A small protein that binds a largely helical surface has a chemical problem to solve: it must cover exposed hydrocarbon while accommodating the charged groups alongside. Here the surface belongs to an RNA polymerase sigma factor 70 region 4 type 2 domain-containing protein from a Gammaproteobacteria bacterium. All structures and outcomes below are computed predictions, untested by experiment.

Target sequence: MYITMPPRGPARNTDDEHASVFDRFVAQHLASLYRFAVGLSGSTVVAAELVRETLMRAWKRRAHLGESAQTADRLVAMLRELHGRQRPPAARDLTARHPHFAHVPLTYREPLLLQMVYGYSQAQLAEHFDVPLECMATRLAQARVMMEGTA

Starting binder, 93 residues: MKEKLKEAVRKGDYKAYLEEVNRLLAEGKTVKEILEILLPEMNEEQKKLAKELYEEYKDEIKGNKEAIRRFFMFFYIINLAYDDEVIDWFFKN

In silico complex, binder last:
């Protein structure tokens, strides 16, 4: 649930106000979340399903969903969890339009996607994935090479 | 009108899409009538996803405006599934 951006301290909302907050929340995050899901799964069909289920889960938890900048992090975490529960990735039922993402291992793909879609710095990524900064810098450089199809 | 709804989907304008869906519902259009505007523009895979979504939500959307809005919000996502502009954005950035 995305509560409207009130002054400090959240106000109690009615069900209609919660729905309005959630609609704005979806509008704010939908494009980024979908782009992340496409890159993660390599399939627009799978991405649409992941985004729908992620947003359903966020809606069910709407009374507990924060309004902070960390809301996007929570949606991404939910989507990553759902993606990880899928059967081992077969070659995606990708259109030919997505072959590059299928070739990048998740260890490299996820940090690059967070940087591309959400603007995470290398330091933020290193902290998020609990690795040394130099390790993350190398990982991102390798991910970019793999995305371009030269590796 | 019908063309405004289709235009909002084609442009990827989620806010305009929601506004048009809400306007049509306020005019008394049924869920079925609104789907009949959107389904002909879909390919077979989109129609399959749309059918699955409808079957999942059909009991919830009976007489519940909030459930109907949720349904059409998620229905919009099905149209994104075949939006090459999102894919092109990814490879251009």
């Amino acid at each position: 649930m995305y509560i409207t951006m009130p002054p400090r301290g959240p106000a109690r909302n009615t069900d209609d106000e919660h729905a309005s907050v959630f609609d704005r929340f979806v509008a704010q995050h939908l494009a980024s979340l979908y782009r992340f899901a496409v890159g993660l799964s390599g399939s627009t069909v799978v991405a649409a399903e992941l985004v729908r289920e992620t947003l359903m889960r966020a809606w069910k938890r709407r009374a507990h969903l924060g309004e902070s900048a960390q809301t996007a992090d929570r949606l991404v975490a939910m989507l990553r969890e759902l993606h990880g529960r899928q059967r081992p990735p077969a070659a995606r039922d990708l259109t030919a339009r997505h072959p590059h993402f299928a070739h990048v291992p998740l260890t490299y793909r996820e940090p690059l996607l967070l940087q591309m879609v959400y603007g995470y710095s290398q330091a933020q990524l290193a902290e998020h994935f609990d690795v040394p900064l130099e390790c993350m810098a190398t990982r991102l450089a390798q991910a970019r090479v793999m995305m371009e199809g030269t590796a | 009108m019908k063309e405004k709804l289709k235009e909002a989907v084609r442009k990827g304008d989620y806010k305009a899409y929601l506004e048009e869906v809400n306007r049509l519902l306020a005019e008394g259009k049924t869920v079925k009538e609104i789907l009949e505007i959107l389904l002909p523009e879909m390919n077979e895979e989109q129609k399959k996803l749309a059918k699955e979504l409808y079957e999942e939500y059909k009991d919830e959307i009976k007489g519940n405006k909030e459930a109907i809005r949720r349904f059409f919000m998620f229905f919009y996502i099905i149209n994104l599934a075949y939006d090459d502009e999102v894919i092109d954005w990814f490879f251009k950035n």

The binder meets the target mainly through its fifth and sixth helices, with support from the second and fourth. Every substitution is made in the binder. Each round modifies the best design so far, called the reference, and is compared with it.

## Round 1: Leu80Phe and Phe90Tyr

Leu80, in helix 5, lies against target Leu30 and Tyr34 and makes a backbone hydrogen bond to the latter. Phe90, in helix 6, meets target Gly39, Leu113 and Met116. The variant's predicted affinity comes out behind the reference, and no reliable complex emerges. Added bulk at 80 or the new hydroxyl at 90 could be responsible.

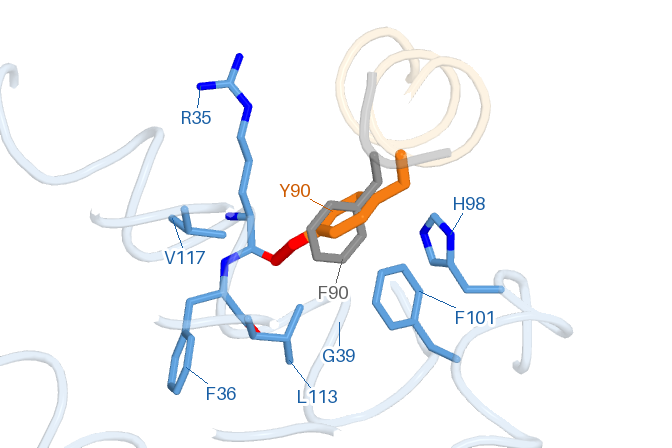
Phe90Tyr near target Arg35, Gly39, Phe101 and Leu113, with the old side chain gray, the new one orange and target residues blue. Here and below, any dashes link polar atoms that lie close in one sampled model; the text counts only contacts that most of the models share.

## Round 2: Met73His and Phe91Leu

Met73, in helix 5, covers target Phe22 and Val26, while Phe91, in helix 6, touches target Phe101. Predicted binding deteriorates sharply, leaving the binder's placement uncertain. Polar histidine may be a poor replacement for flexible methionine on a nonpolar patch, although its effect cannot be separated from that of Phe91Leu.

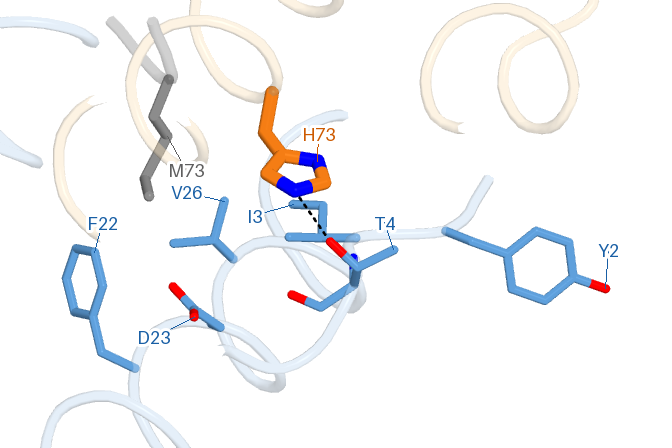
Met73His with target Phe22, Asp23 and Val26.

## Round 3: Tyr14Gly and Ile77Trp

Tyr14, in helix 2, rests on target Val26, Ala27 and Leu30. Ile77, in helix 5, sits among target Leu30, Ala48 and Val51. The computed result is a large loss in engagement, with no dependable binding geometry. Glycine removes a side chain and tends to destabilize helices, while tryptophan may crowd its neighbors.

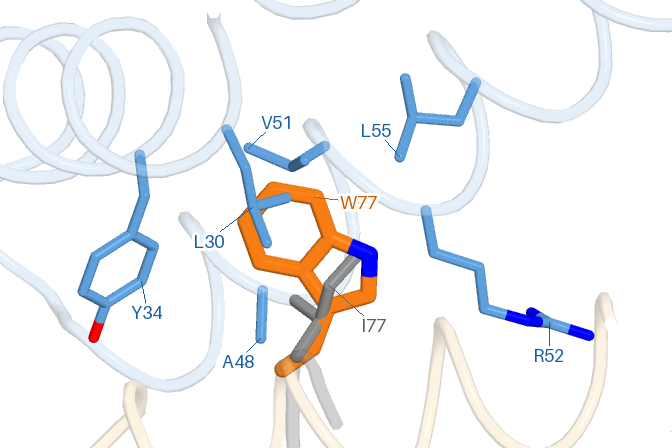
Ile77Trp among target Leu30, Ala48, Val51 and Leu55.

## Round 4: Leu53Ser

Leu53, in helix 4, leans on target Arg52. Leu53Ser is expected to weaken binding, and the complex becomes uncertain. Arginine has a hydrocarbon stem beneath its charged tip, which small, polar serine probably covers less well than leucine does.

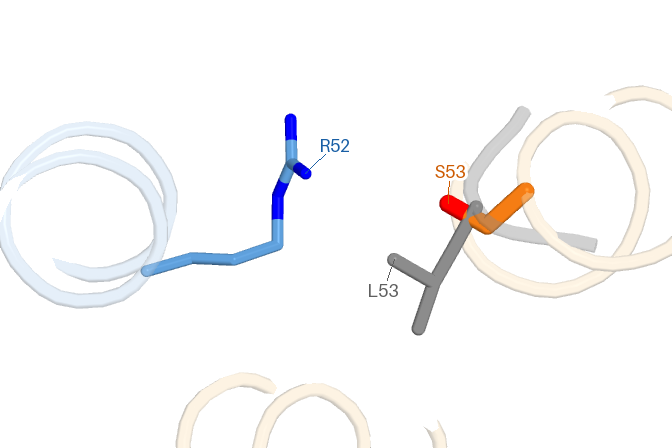
Leu53Ser beside target Arg52, with the variant laid onto the earlier design's pose.

## Round 5: Ile77Leu and Tyr82Asp

Ile77 contacts target Leu30, Ala48 and Val51, and Tyr82, farther along helix 5, contacts target Val45. Predicted affinity comes out about even, so the starting design remains the reference.

Leu77 keeps Leu30 and Val51 and exchanges Ala48 for Arg52. Asp82 only grazes target Thr44, and binder Leu80 loses touch with Leu30. Leucine preserves isoleucine's size and nonpolar character, which may explain the tolerance, though opposing effects could also cancel.

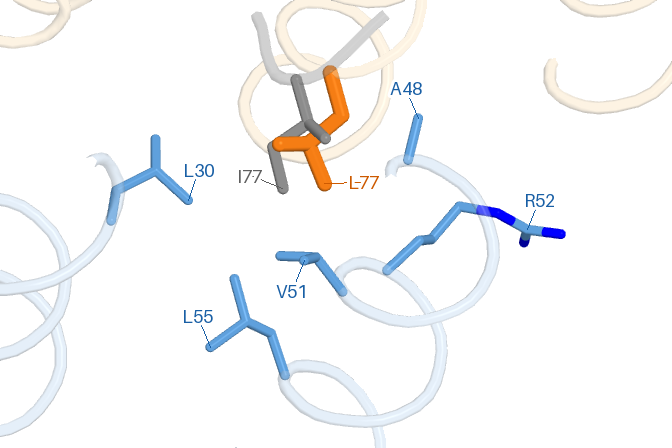
Ile77Leu among target Leu30, Ala48, Val51 and Arg52.

## Round 6: Ala81Val

Ala81, in helix 5, makes a backbone hydrogen bond to target Thr44. With valine here, modelled binding improves, and this variant becomes the reference.

Val81 nestles against target Thr44 and Val45. Its additional methyl groups plausibly bury enough nonpolar surface to outweigh the loss of both that hydrogen bond and the contact between binder Leu80 and target Leu30.

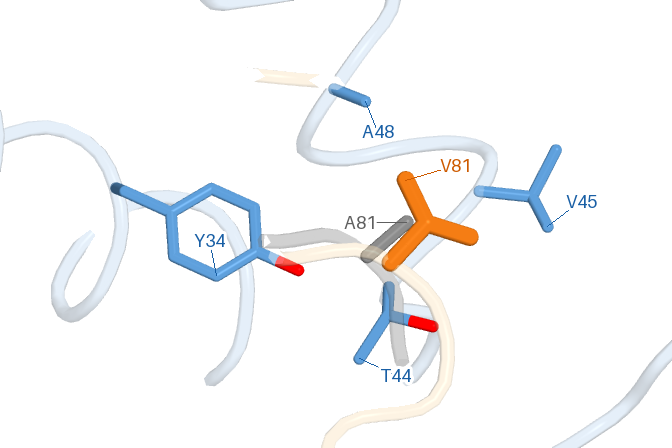
Ala81Val with target Tyr34, Thr44, Val45 and Ala48.

## Round 7: Tyr14Phe and Glu45Tyr

Tyr14 covers target Val26, Ala27 and Leu30, whereas the binder's Glu45, in helix 4, has no steady partner on the target. The predicted outcome is a loss in engagement.

Phe14 retains the same partners, and the new Tyr45 reaches target Val45. These contacts do not explain the decline, but they show that an added contact need not mean a better design.

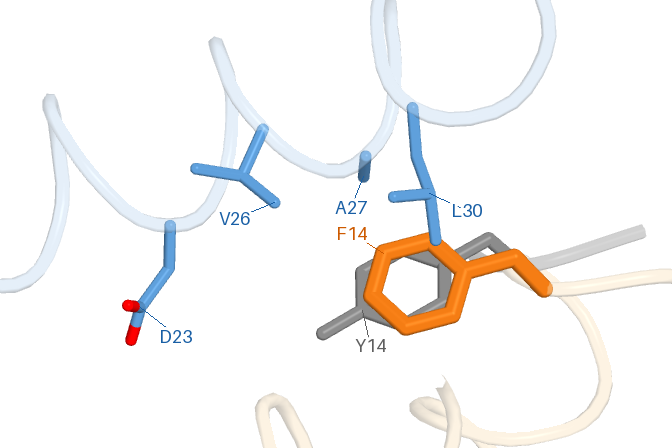
Tyr14Phe with target Asp23, Val26, Ala27 and Leu30.

## Round 8: Phe74Val

Phe74, in helix 5, lies across target Arg52 and Met56. Phe74Val is expected to weaken binding greatly, and no convincing complex forms. Valine is short and branches next to the backbone, so it may fail to reach these residues while also suiting the helix poorly.

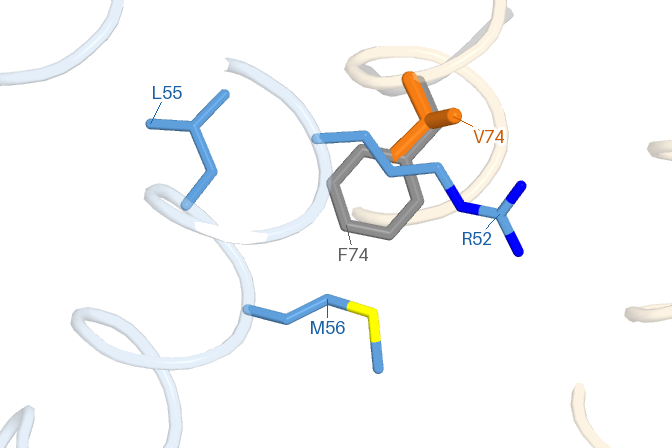
Phe74Val near target Arg52, Leu55 and Met56, with the variant laid onto the earlier design's pose.

## Round 9: Ile77Ala and Asp88Trp

In the current reference, Ile77 touches target Leu30 and Ala48, and Asp88, in helix 6, just brushes target His98. Predicted affinity comes out far behind, without a trustworthy arrangement of the chains. Alanine could leave a cavity at 77, or tryptophan could disturb the target loop carrying His98.

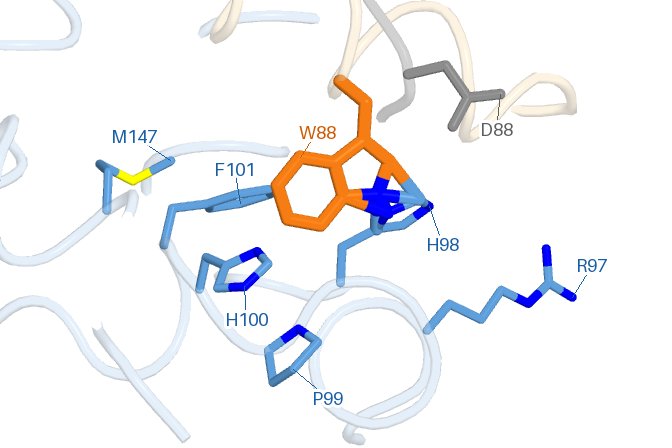
Asp88Trp near target Arg97, His98, Pro99 and His100.

## Round 10: Ile77Val

Ile77, still against target Leu30 and Ala48, is now shortened by a single carbon. Computed binding deteriorates severely, and the binder has no secure placement. Because this substitution stands alone, it implicates position 77 directly. Taken with the leucine variant, it suggests that the site needs the reach of a four-carbon side chain.

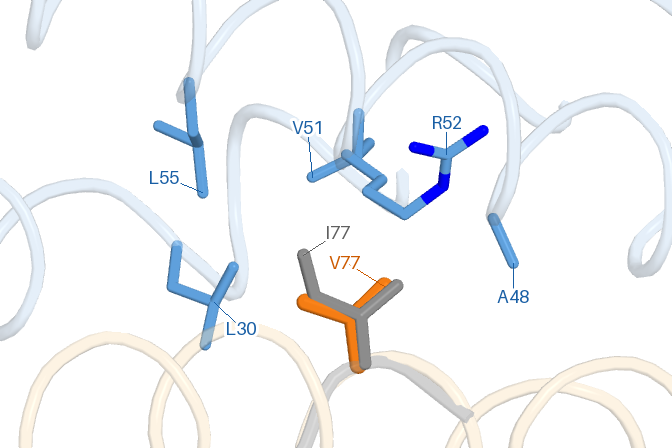
Ile77Val among target Leu30, Ala48, Val51 and Leu55.

## Round 11: Tyr57Ile

Tyr57, in helix 4, makes only glancing contact with target Arg52 and Met56. The modelled result of Tyr57Ile is a large loss, with the complex left unresolved. Such light contacts hardly account for this. The ring may instead support the binder's own fold.

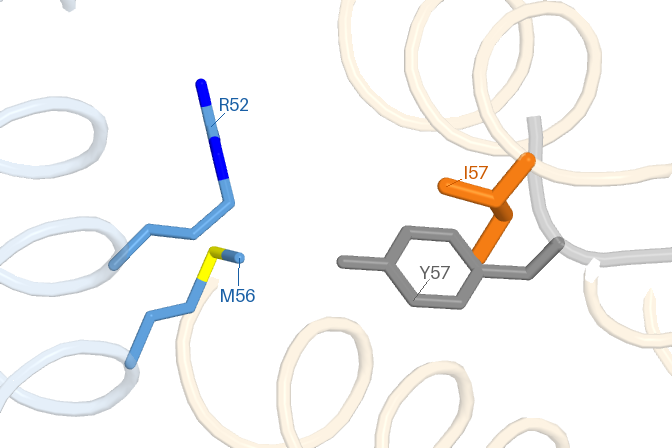
Tyr57Ile beside target Arg52 and Met56.

## Round 12: Tyr82Leu

Tyr82 now makes a backbone hydrogen bond to target Thr44 as well as touching Val45. Tyr82Leu is expected to weaken binding markedly, and it yields no reliable geometry. A simple need for an aromatic ring is doubtful, since aspartate was tolerated in round 5 alongside Leu77 and Ala81. The position may prefer a polar group or depend on its neighbors.

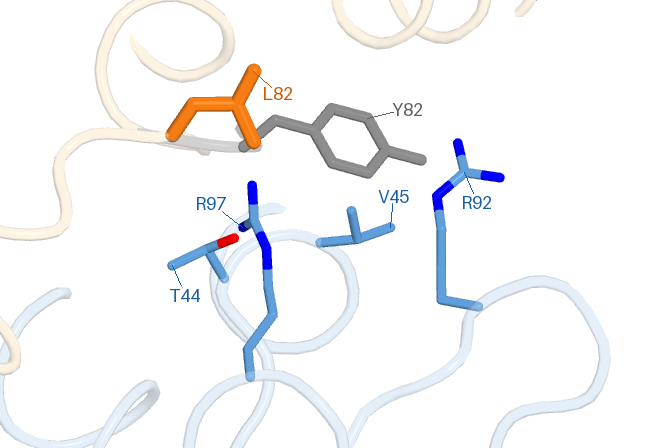
Tyr82Leu with target Thr44, Val45, Arg92 and Arg97.

## Round 13: Glu66Gln and Phe74Leu

Glu66, in helix 5, touches target Trp59 but lies near the like charge of target Asp16. Phe74 spans target Arg52 and Met56. Predicted affinity comes out ahead, and both substitutions join Val81 in the new reference.

Gln66 keeps the Trp59 contact without the negative charge, probably relieving repulsion. Leu74 keeps both Arg52 and Met56, suggesting that it has the reach valine lacked. How the gain divides between them is unknown.

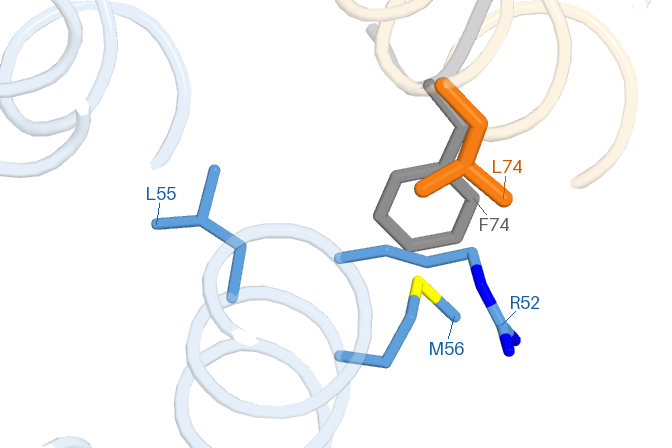
Phe74Leu against target Arg52, Leu55 and Met56.

## Round 14: Tyr14Arg and Leu80Met

Tyr14 lies on target Val26, Ala27 and Leu30, and Leu80 retains its side-chain contact and backbone hydrogen bond with target Tyr34. Predicted binding deteriorates steeply, with no settled complex. Arginine brings a charge to a nonpolar patch, a plausible penalty, but the more flexible methionine may also contribute.

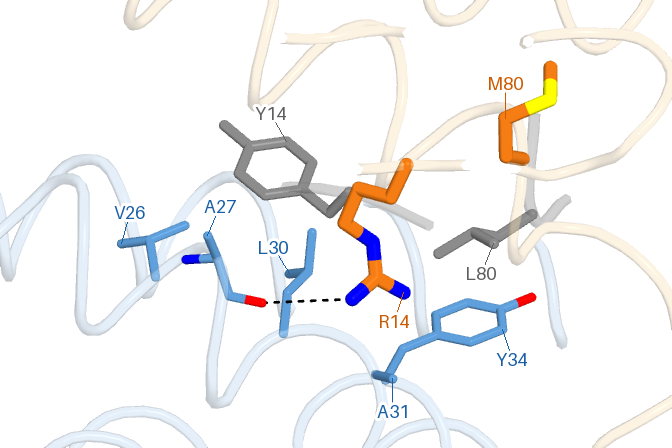
Tyr14Arg and Leu80Met with target Val26, Ala27, Leu30 and Tyr34.

## Round 15: Arg70Trp and Ile87Gln

Arg70, in helix 5, runs along target Phe22, Met56 and Trp59 and forms a salt bridge with target Asp23. Ile87, in helix 6, touches target His98. The computed outcome is a large loss, and the binder's position is uncertain. Tryptophan cannot reproduce the salt bridge, and glutamine makes a nonpolar contact polar, so either could be costly.

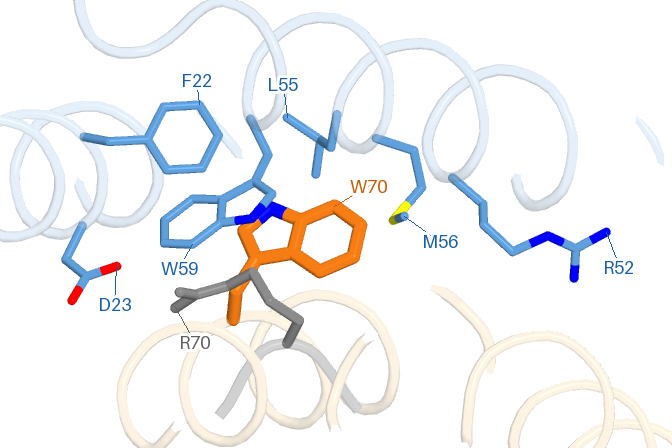
Arg70Trp near target Phe22, Asp23, Met56 and Trp59.

## Round 16: Phe90Glu

Phe90 is now surrounded by target Arg35, Gly39, Phe101, Leu113, Met116 and Val117. Phe90Glu is expected to leave binding about as it is, and the reference keeps phenylalanine.

Glu90 merely skims Met116. Binder Ile87 gains target Val38, while Val81 and Tyr82 lose target Val45 and Tyr82 loses its hydrogen bond to Thr44. The contacts do not explain this tolerance, which suggests that even a well-surrounded residue can be replaceable.

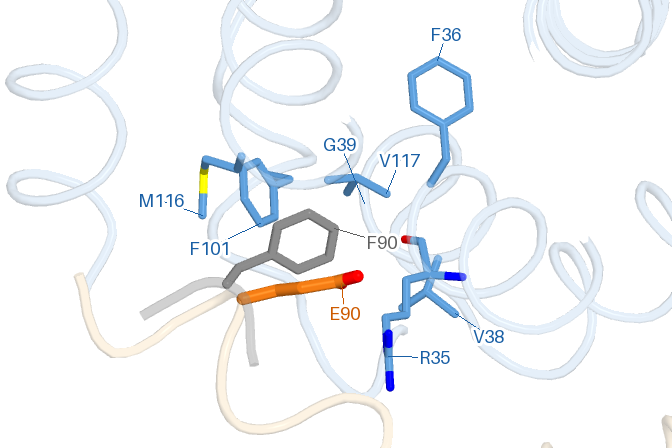
Phe90Glu near target Arg35, Gly39, Phe101 and Met116.

## Round 17: Val81Ala and Phe91Lys

Val81 touches target Val45, and Phe91 now rests on target Met147. The variant's predicted affinity comes out ahead, making it the reference.

Ala81 recovers the backbone hydrogen bond to target Thr44 and touches both Thr44 and Val45, while Lys91 only brushes target His100. Binder Ile87 gains target Pro99, and Phe90 trades target Val117 for Val38. The salt bridge from binder Arg69 to target Asp23 disappears. Lysine may suit an exposed edge and let helix 6 resettle, but neither substitution is isolated here. Since valine was favored in round 6, the preference at 81 may depend on context.

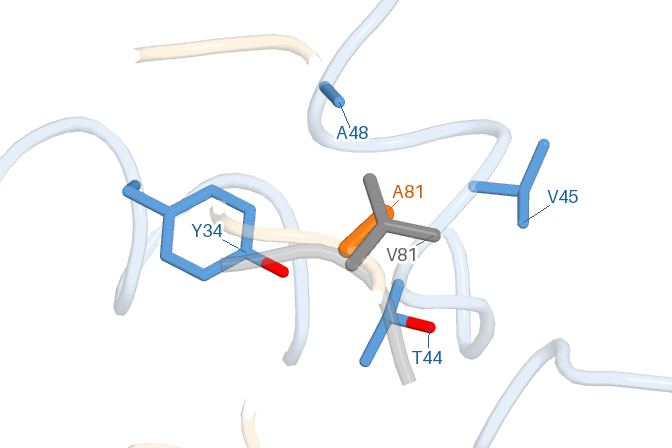
Val81Ala with target Tyr34, Thr44, Val45 and Ala48.

## What the target asks of a binder

The round 17 design is the best overall, with a confidently modelled interface and predicted binding far better than the start. It carries Glu66Gln, Phe74Leu and Phe91Lys, with position 81 back at alanine.

Final sequence: MKEKLKEAVRKGDYKAYLEEVNRLLAEGKTVKEILEILLPEMNEEQKKLAKELYEEYKDEIKGNKQAIRRFFMLFYIINLAYDDEVIDWFKKN

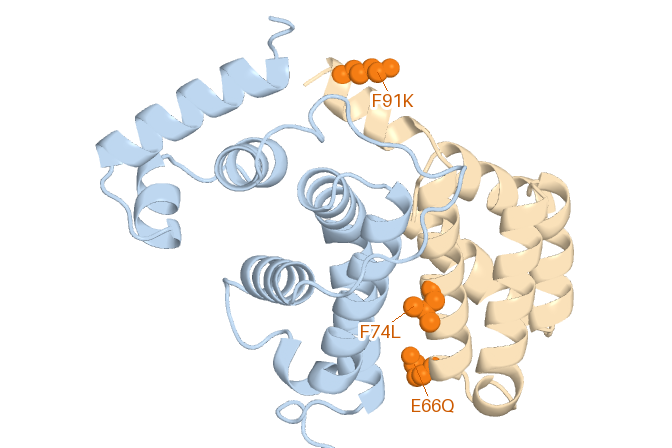
The final complex, with the target pale blue, the binder pale orange and side chains that differ from the start as orange spheres.

The predictions favor a nonpolar face on helix 5, laid along target Phe22, Val26, Leu30, Tyr34 and the stretch from Ala48 to Met56. Position 77 calls for isoleucine or possibly leucine, and position 74 for leucine or phenylalanine, with valine strongly disfavored at both. Met73, Leu80 and helix 2's Tyr14 extend this face and are best retained, although they were changed only in pairs. Position 81 suits alanine or valine beside target Thr44 and Val45.

Around this core, the favored design has neutral glutamine at 66 and salt bridges from binder Arg70, Asp84 and Glu85 to target Asp23, Arg97 and Arg35, respectively. Val86, Ile87, Trp89 and Phe90 form the nonpolar face of helix 6, though positions 90 and 91 can accept charge. The predictions argue against shortening the core side chains, and against serine at 53, isoleucine at 57 or leucine at 82, where modest contacts belie a sensitivity to change.